# A helical minibinder against a CheX-like domain

The starting design was a minibinder of 71 residues that laid its first and third helices against a mostly helical face of its target, a chemotaxis phosphatase CheX-like domain-containing protein from Granulosicoccus.

Target sequence: MNYQAPEARALSDMLSMIIGGEAKAKVAPALEGDSPDFVAIYINRDDEVVATCCSKLHTAASLGSALSMIPAGGVKSMEEENQISKMALDNFYEVMNIFSSLLMNDKTEHLRLSEVVRDAGKRLKVDNSEEVIFTLELGNYGAGELVFNFT

Starting binder: NIAVDFLLRLIERAGVGRRELRRYIREIRKFGKGEAKSAKRRRISREFLRVARRILREIIAMKREKRKKKQ

Here is the predicted structure of the unmutated complex.
């Protein structure tokens, strides 16, 4: 096994920087509700998928909105339309791009973000893959989640 | 302290200009010097978060422009 989920404290600190306030991530045994459908896909140098990071609309829109200082009301509007804005999605892509550094250490092969797609079927599920679920507290944006899968 | 280490790694990987790199590192290290004594109980200060968020936003803007130019 080459990759690992980030430590909860490291992820909490990163989210706090994005939110501009206190945020917290906790490992959870399971996730309730619908499958997260925003999927960040990470590939190795041979273009093989080695990890994915999945989130629901609320989480993707919240992290994307925080970078442009769009308040929680703007996220609510996106949810009512069931659609992330272009600005929030572009920002969320860059957050996922930064997350690649959380997945690597001195022993892992280099990886990079390939794309972010809205398709729950793109989550990495291969034999012996691992999954780590985080529940999030995102300050004024409220609750969220991230699901990491990796080989 | 973990946030300081992570942000420094991010800055190095971002390939920012030499002037921006020195400025970011100087600002960040100012916060790191005092944290070893009470790291277990210390929350990330609001001032550090403000500076860290600004640096993060600048790095993201640079990465976005770099990605657009490759397209």
């Amino acid at each position: 096994m080459n990759y690992q989920a980030p430590e909860a404290r490291a992820l909490s600190d990163m989210l706090s920087m994005i939110i501009g306030g206190e945020a917290k991530a906790k490992v959870a045994p399971a996730l309730e509700g619908d499958s997260p459908d925003f999927v960040a896909i990470y590939i190795n140098r041979d273009d093989e998928v080695v990890a994915t990071c999945c989130s629901k609309l609320h989480t993707a829109a919240s992290l994307g909105s925080a970078l442009s200082m769009i308040p929680a009301g703007g996220v609510k509007s996106m949810e009512e339309e069931n659609q992330i804005s272009k600005m929030a999605l572009d920002n969320f892509y860059e957050v996922m791009n930064i997350f690649s550094s959380l997945l690597m250490n001195d022993k892992t092969e280099h990886l990079r973000l390939s794309e972010v797609v809205r398709d729950a079927g793109k989550r990495l599920k291969v034999d012996n893959s691992e999954e780590v679920i985080f529940t999030l507290e995102l300050g004024n944006y409220g609750a969220g989640e991230l699901v990491f899968n990796f080989t | 302290n973990i946030a300081v280490d992570f942000l420094l790694r991010l800055i190095e990987r971002a390939g920012v200009g030499r002037r921006e790199l020195r400025r970011y590192i100087r600002e960040i290290r100012k916060f790191g010097k005092g944290e070893a004594k009470s790291a277990k109980r210390r929350r990330i200060s609001r001032e550090f978060l403000r500076v860290a968020r600004r640096i993060l936003r600048e790095i993201i803007a640079m990465k976005r422009e770099k990605r657009k130019k490759k397209q």

The binder's first helix covered the target's Met14, Met17, Ile98 and Leu102. Its third helix ran from the target's Ser16 and Gly20 toward Leu67, Asn91 and Glu94. All structures and binding changes described here were computed from predicted interfaces, and none was measured. Each candidate was made from, and compared with, the best design so far, called the parent sequence.

## 1. Position 6

The first candidate had isoleucine in place of Phe6, a first-helix residue that lay against the target's Met14, Met17, Ile98, Ser101 and Leu102.

Computed binding went up sharply, and this became the parent sequence. Ile6 kept both methionines and Leu102 and reached the target's Ala10, while the backbone of binder Ala3 gained a hydrogen bond to target Asp13. A compact hydrophobic side chain probably let the helix settle better than the ring had.

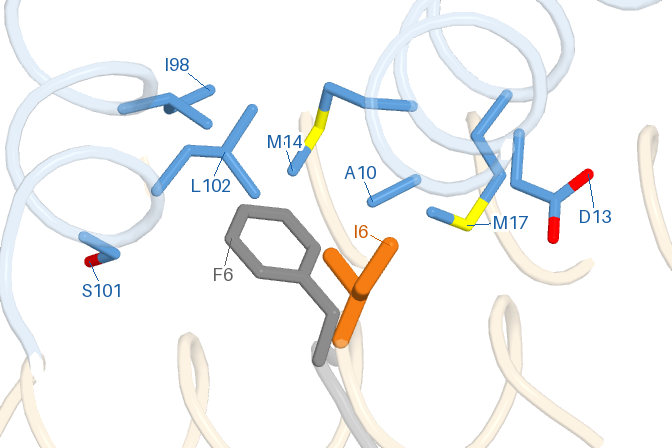
Isoleucine (orange) in place of binder Phe6 (gray), with target residues in blue, including Met14, Met17 and Leu102. Here and below, any dashes link polar atoms that lie close in one sampled model; the text counts only contacts that most of the models share.

## 2. Positions 3 and 53

Next came isoleucine in place of Ala3 and histidine in place of Arg53. The alanine had touched target Asp13. The third-helix arginine had rested on the target's Ile19, Gly20 and Met69, hydrogen-bonding to the backbone of Ile19 and Ala66.

The pair raised computed binding and was carried forward. Ile3 covered the target's Asp13 and Met17, and His53 bonded to the backbone of Met17, Ile18 and Ala66. Added nonpolar surface and a shorter hydrogen-bond donor may both have helped, but their effects were not separated.

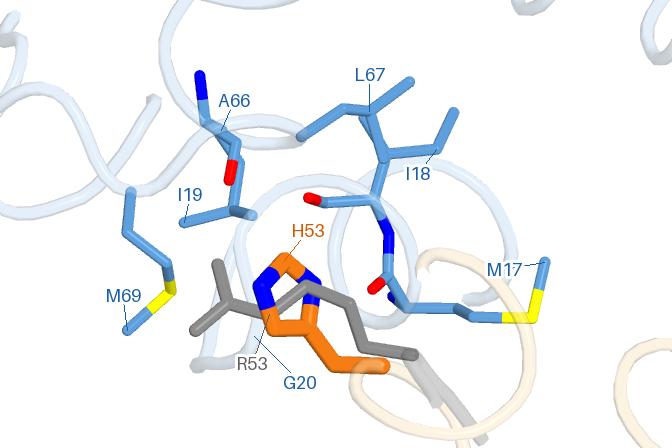
Histidine in place of binder Arg53, near target Met17, Ile18, Gly20 and Ala66.

## 3. Positions 10 and 49

This candidate carried tyrosine in place of Leu10, which had touched target Ile98, and valine in place of Leu49, which had met the target's Ser16 and Gly21.

Computed binding went up, and both replacements entered the parent sequence. Tyr10 lay on the target's Asn97 and Ile98 and hydrogen-bonded to Glu94, while Val49 sat against Ser16 and Gly20. Tyrosine's ring and hydroxyl plausibly suited the border between nonpolar and charged surface, though the gain belonged to the pair.

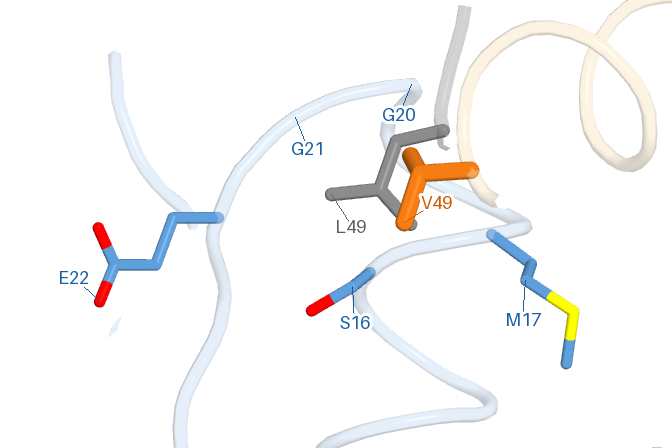
Valine in place of binder Leu49, beside target Ser16, Gly20 and Gly21.

## 4. Positions 57 and 64

The third helix received isoleucine in place of Arg57 and phenylalanine in place of Arg64. The former arginine had lain along the target's Leu67 and Met69, and the latter had hydrogen-bonded to Asn91.

Computed binding fell steeply, and the parent sequence stood. No reliable binding arrangement emerged, so contacts could not show the cause. Phenylalanine could not, in any case, supply the bond to Asn91.

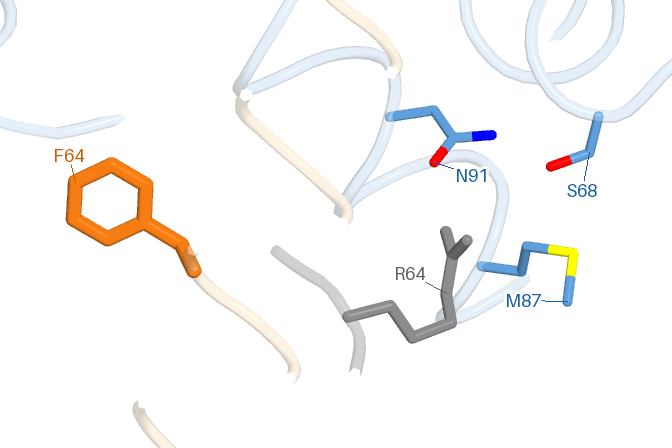
Phenylalanine in place of binder Arg64, laid onto the parent's pose near target Ser68, Met87 and Asn91.

## 5. Positions 43 and 57

Here isoleucine in place of Arg57, the neighbor of target Leu67 and Met69, was paired with lysine in place of Arg43, a loop residue salt-bridged to target Glu22.

Computed binding held level, and neither replacement was kept. Lys43 preserved the salt bridge, and Ile57 met the same partners as the arginine. Position 57 seemed to work through its hydrocarbon portion rather than its positive charge.

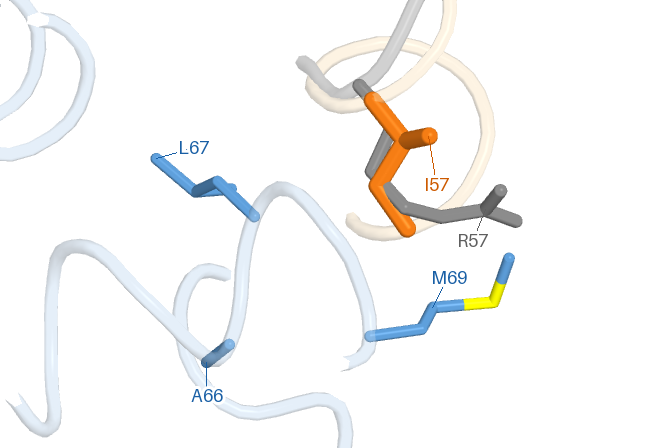
Isoleucine in place of binder Arg57, beside target Leu67 and Met69.

## 6. Position 2

Phenylalanine in place of Ile2 altered a residue at the start of the first helix that only grazed target Ala10.

There was no appreciable change in computed binding, and the parent sequence stayed. The ring found no lasting partner, probably because it lay at the margin of the interface.

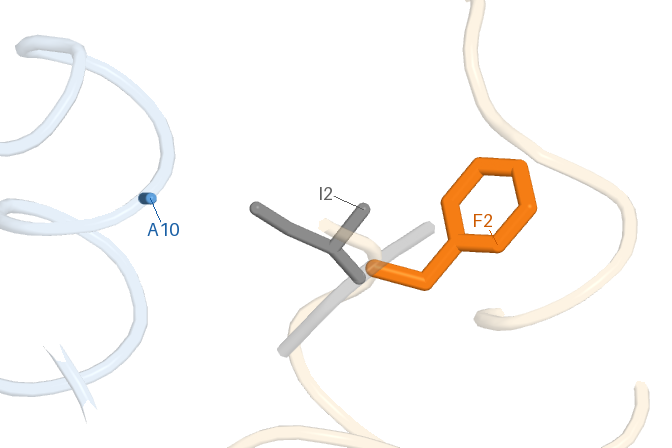
Phenylalanine in place of binder Ile2, near target Ala10.

## 7. Position 64

Phenylalanine in place of Arg64 was now tried alone, at the position that had hydrogen-bonded to target Asn91.

Computed binding went down, so the candidate was dropped. Phe64 made no steady contact, and binder Leu56 lost its hold on target Met17. The missing polar link was the likely cause. The fall was smaller than in candidate 4, suggesting that isoleucine at 57 cost more once this link was gone.

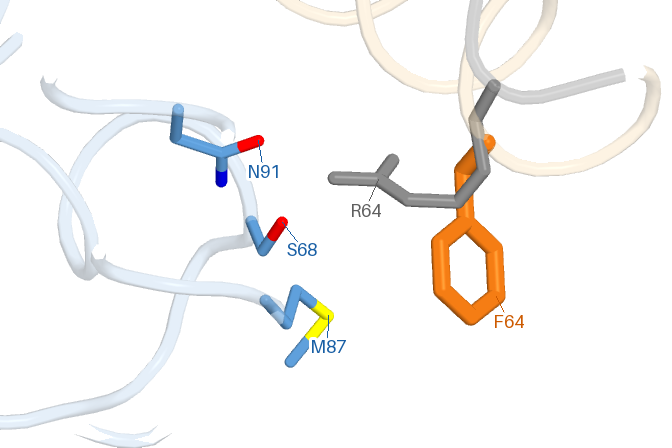
Phenylalanine in place of binder Arg64, near target Ser68, Met87 and Asn91.

## 8. Positions 9 and 57

This candidate combined tryptophan in place of the binder's Arg9 with isoleucine in place of Arg57. The first-helix arginine had bonded to the backbone of target Ser101 and Met104, and Arg57 had touched Leu67 and Met69.

With computed binding essentially unmoved, the parent sequence was retained. Trp9 rested on Ser101, perhaps making up for the lost hydrogen bonds, and Ile57 again kept the arginine's partners.

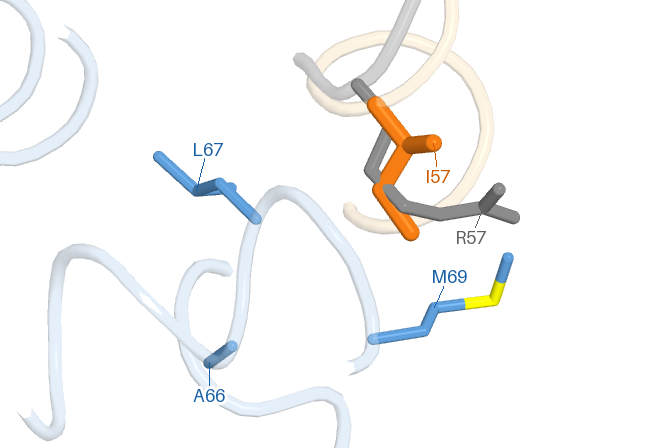
Isoleucine in place of binder Arg57, with target Ala66, Leu67 and Met69.

## 9. Positions 7 and 64

The replacements were phenylalanine in place of Leu7, which had only brushed target Met17, and serine in place of Arg64, the partner of target Asn91.

Down went computed binding, and both were discarded. Phe7 settled on Met17, but Ser64, although polar, was apparently too short to reach Asn91. That loss matched candidate 7, though a cost from Phe7 could not be excluded.

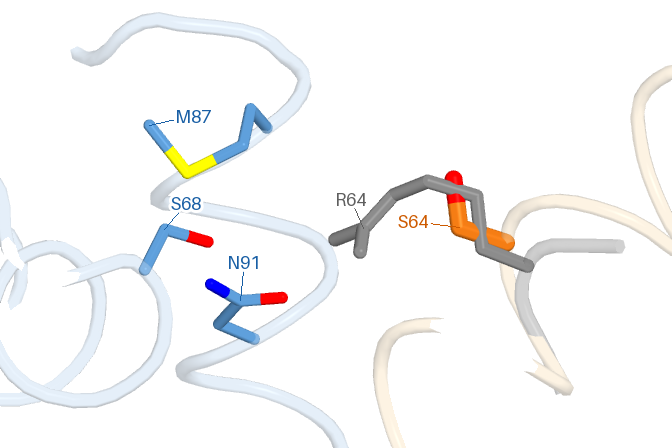
Serine in place of binder Arg64, near target Met87 and Asn91.

## 10. Positions 3 and 64

Methionine in place of Ile3 accompanied glutamine in place of Arg64. The isoleucine had covered the target's Ala10, Asp13, Met14 and Met17, and the arginine had bonded to Asn91.

Computed binding stayed about the same, leaving the parent sequence in place. Met3 covered the same patch, and Gln64 kept the hydrogen bond. Set beside phenylalanine and serine, glutamine suggested that position 64 needed reach and a polar tip more than a charge.

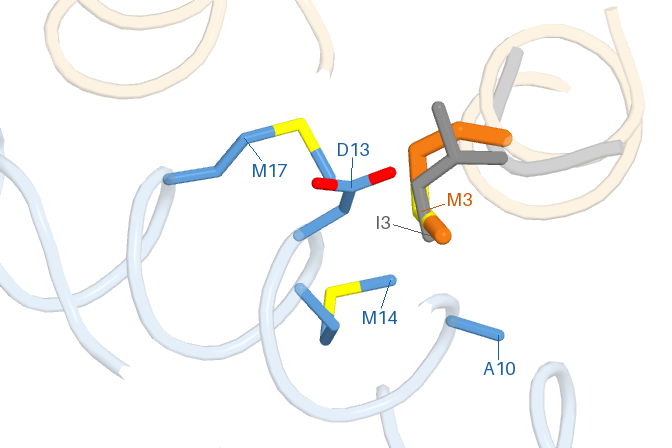
Methionine in place of binder Ile3, against target Ala10, Asp13, Met14 and Met17.

## 11. Positions 49 and 53

This candidate had alanine in place of Val49 and arginine in place of His53. The valine had touched the target's Ser16 and Gly20. The histidine had rested on Gly20 and bonded to the backbone of Met17, Ile18 and Gly20.

The pair lowered computed binding and was not kept. Arg53 still found backbone partners, but Ala49 made only glancing contact with target Met17, which binder Phe48 and Leu56 no longer covered. Looser packing was a plausible cause, though neither replacement could be singled out.

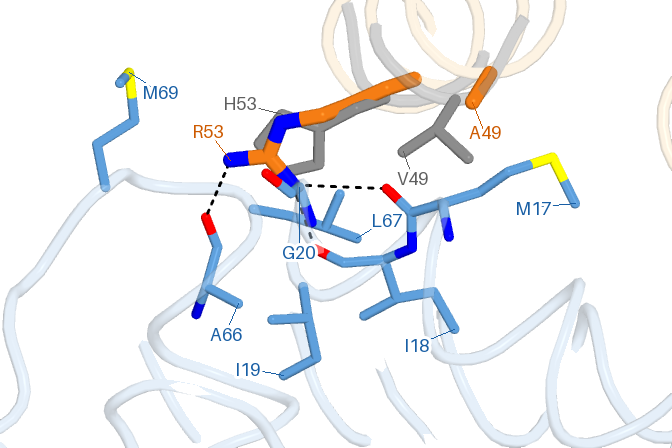
Arginine in place of binder His53 and alanine in place of Val49, near target Met17, Ile18, Gly20 and Ala66.

## 12. Positions 41 and 60

Serine in place of Arg41 was joined by valine in place of Ile60. The loop arginine had bonded to the target's Arg9 through a backbone hydrogen bond, and the third-helix isoleucine had touched Leu67 and Glu94.

Computed binding changed little, and the parent sequence remained. Val60 kept both partners and added target Asn91. Ser41 scarcely met the target's Arg9, but binder Arg42 took over the backbone bond, which may have compensated.

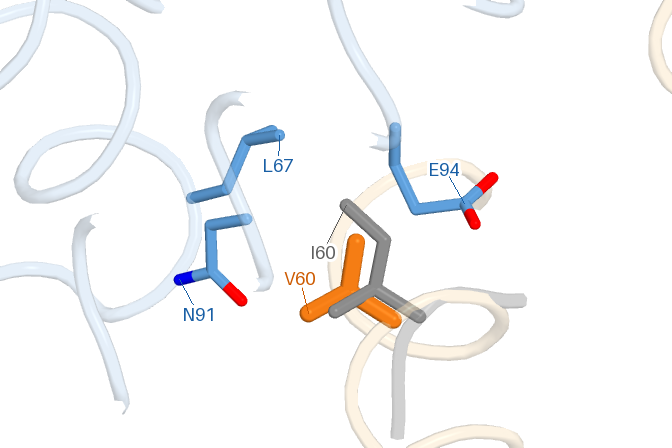
Valine in place of binder Ile60, beside target Leu67, Asn91 and Glu94.

## 13. Positions 3 and 7

The first helix received phenylalanine in place of Ile3, which had covered the target's Ala10, Asp13, Met14 and Met17, and tryptophan in place of Leu7, at the edge of Met17.

The result was no real shift in computed binding, and neither was adopted. Phe3 kept the same partners, and Trp7 reached the target's Met14, Met17 and Ile98. However, binder Ile6 lost Leu102 and Tyr10 lost Asn97, so the added bulk seemingly traded some contacts for others.

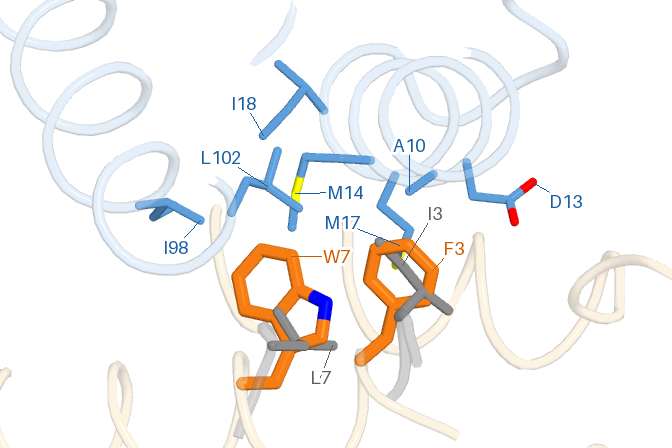
Phenylalanine in place of binder Ile3 and tryptophan in place of Leu7, over target Met14, Met17 and Ile98.

## 14. Position 43

Lysine in place of Arg43, the loop residue paired with target Glu22, was tested alone.

Computed binding was about even with that of the parent sequence, which was kept. The salt bridge survived, suggesting that either positive side chain served.

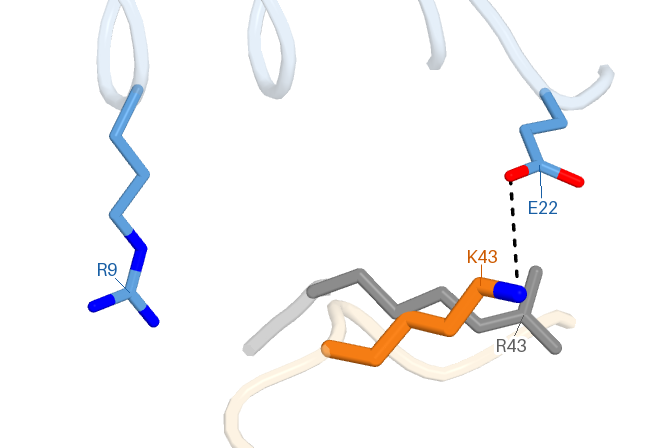
Lysine in place of binder Arg43, near target Arg9 and Glu22.

## 15. Position 42

Glycine in place of Arg42 removed a loop side chain that had only skimmed the target's Arg9.

This left computed binding roughly unchanged and was not carried forward. Gly42 remained marginal, and binder Arg41 lost its backbone bond to the target's Arg9. That loop contact apparently contributed little.

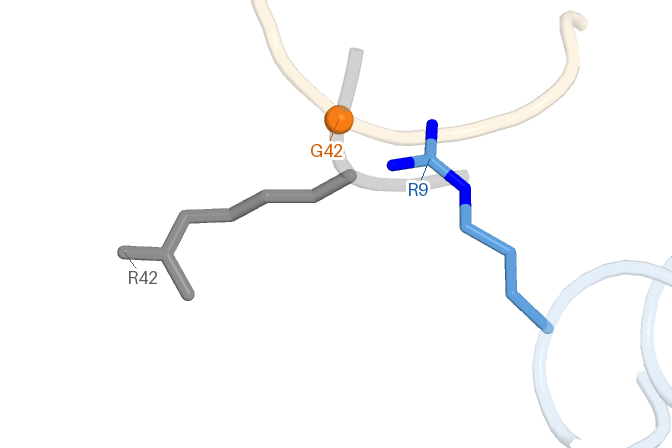
Glycine in place of binder Arg42, near target Arg9.

## 16. Position 6

Threonine in place of Ile6 changed the residue lying on the target's Met14, Ser101 and Leu102.

Computed binding went down, and isoleucine was retained. Thr6 held only Met14, and the binder's loop lost its links to target Arg9 and Glu22. Threonine is branched like isoleucine but smaller and polar, so it probably underfilled a site for which phenylalanine had seemed too bulky.

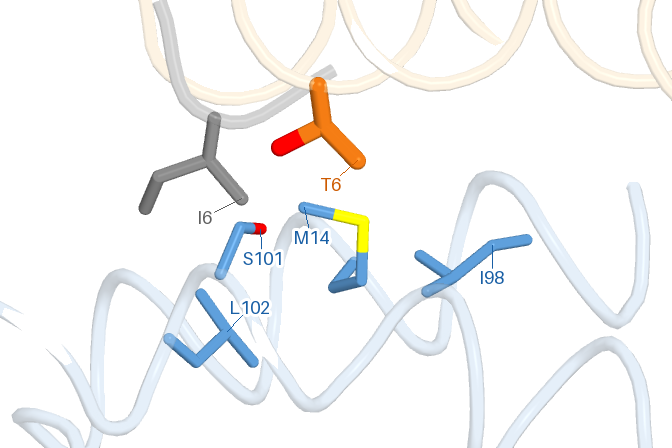
Threonine in place of binder Ile6, near target Met14, Ser101 and Leu102.

## 17. Positions 41 and 57

This candidate carried methionine in place of Arg41, which had made a backbone bond to the target's Arg9, and glutamate in place of Arg57, which had lain on Leu67 and Met69.

Computed binding dropped heavily, and the parent sequence stood. No dependable pose was available to explain it. Since serine at 41 and isoleucine at 57 had each been tolerated in some candidates, suspicion fell on placing a carboxylate against nonpolar residues, but that replacement was never isolated.

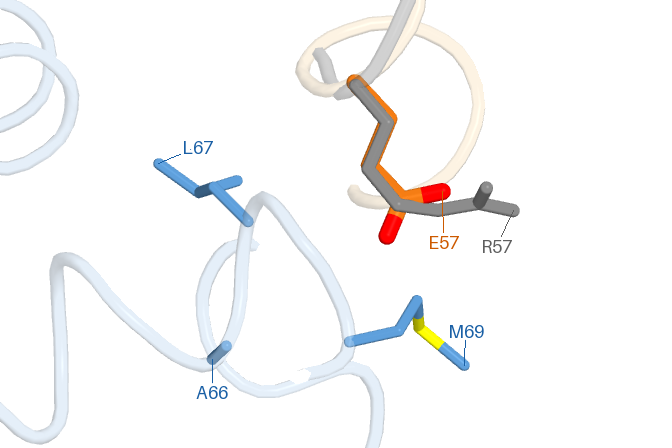
Glutamate in place of binder Arg57, laid onto the parent's pose beside target Leu67 and Met69.

## The resulting design

The best design was candidate 3, which differed from the start by Ile3, Ile6, Tyr10, Val49 and His53. Its computed binding was far above that of the starting design, and its interface was predicted with confidence.

Final binder: NIIVDILLRYIERAGVGRRELRRYIREIRKFGKGEAKSAKRRRISREFVRVAHRILREIIAMKREKRKKKQ

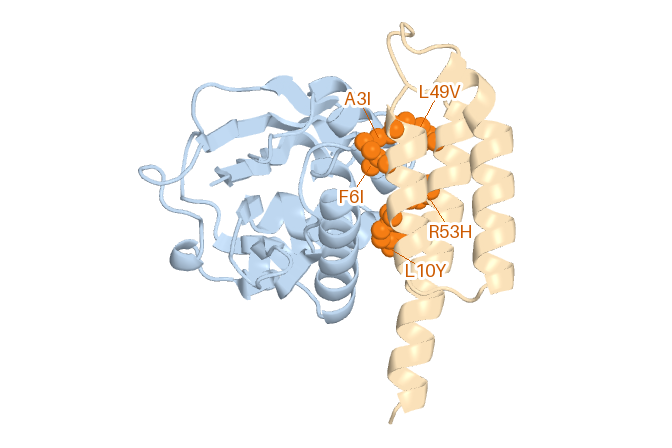
The whole final complex, with the target pale blue, the binder pale orange and the side chains that differ from the start as orange spheres.

## What the target favored

The predictions favored nonpolar cover for the target's Met14, Met17, Ile98 and Leu102, supplied by binder positions 3, 6, 10, 44, 48, 52 and 56. Position 6 gave the clearest preference, for isoleucine over both the bulkier phenylalanine and the polar threonine. Position 3 accepted several sizeable hydrophobic residues. Tyr10 beside target Glu94, Val49 against Gly20 and His53 bonded to the nearby backbone were also favored, although each arrived as part of a pair.

Farther along the third helix, the predictions favored hydrocarbon at 57 and 60 against target Leu67, and a long polar side chain, arginine or glutamine, at 64 for Asn91. Either arginine or lysine at 43 paired with target Glu22, while the replacements at 2 and 42 made little difference.

The changes to avoid, by these predictions, were those that broke the bond from position 64, especially with isoleucine at 57, along with alanine at 49 combined with arginine at 53, and glutamate at 57 combined with methionine at 41.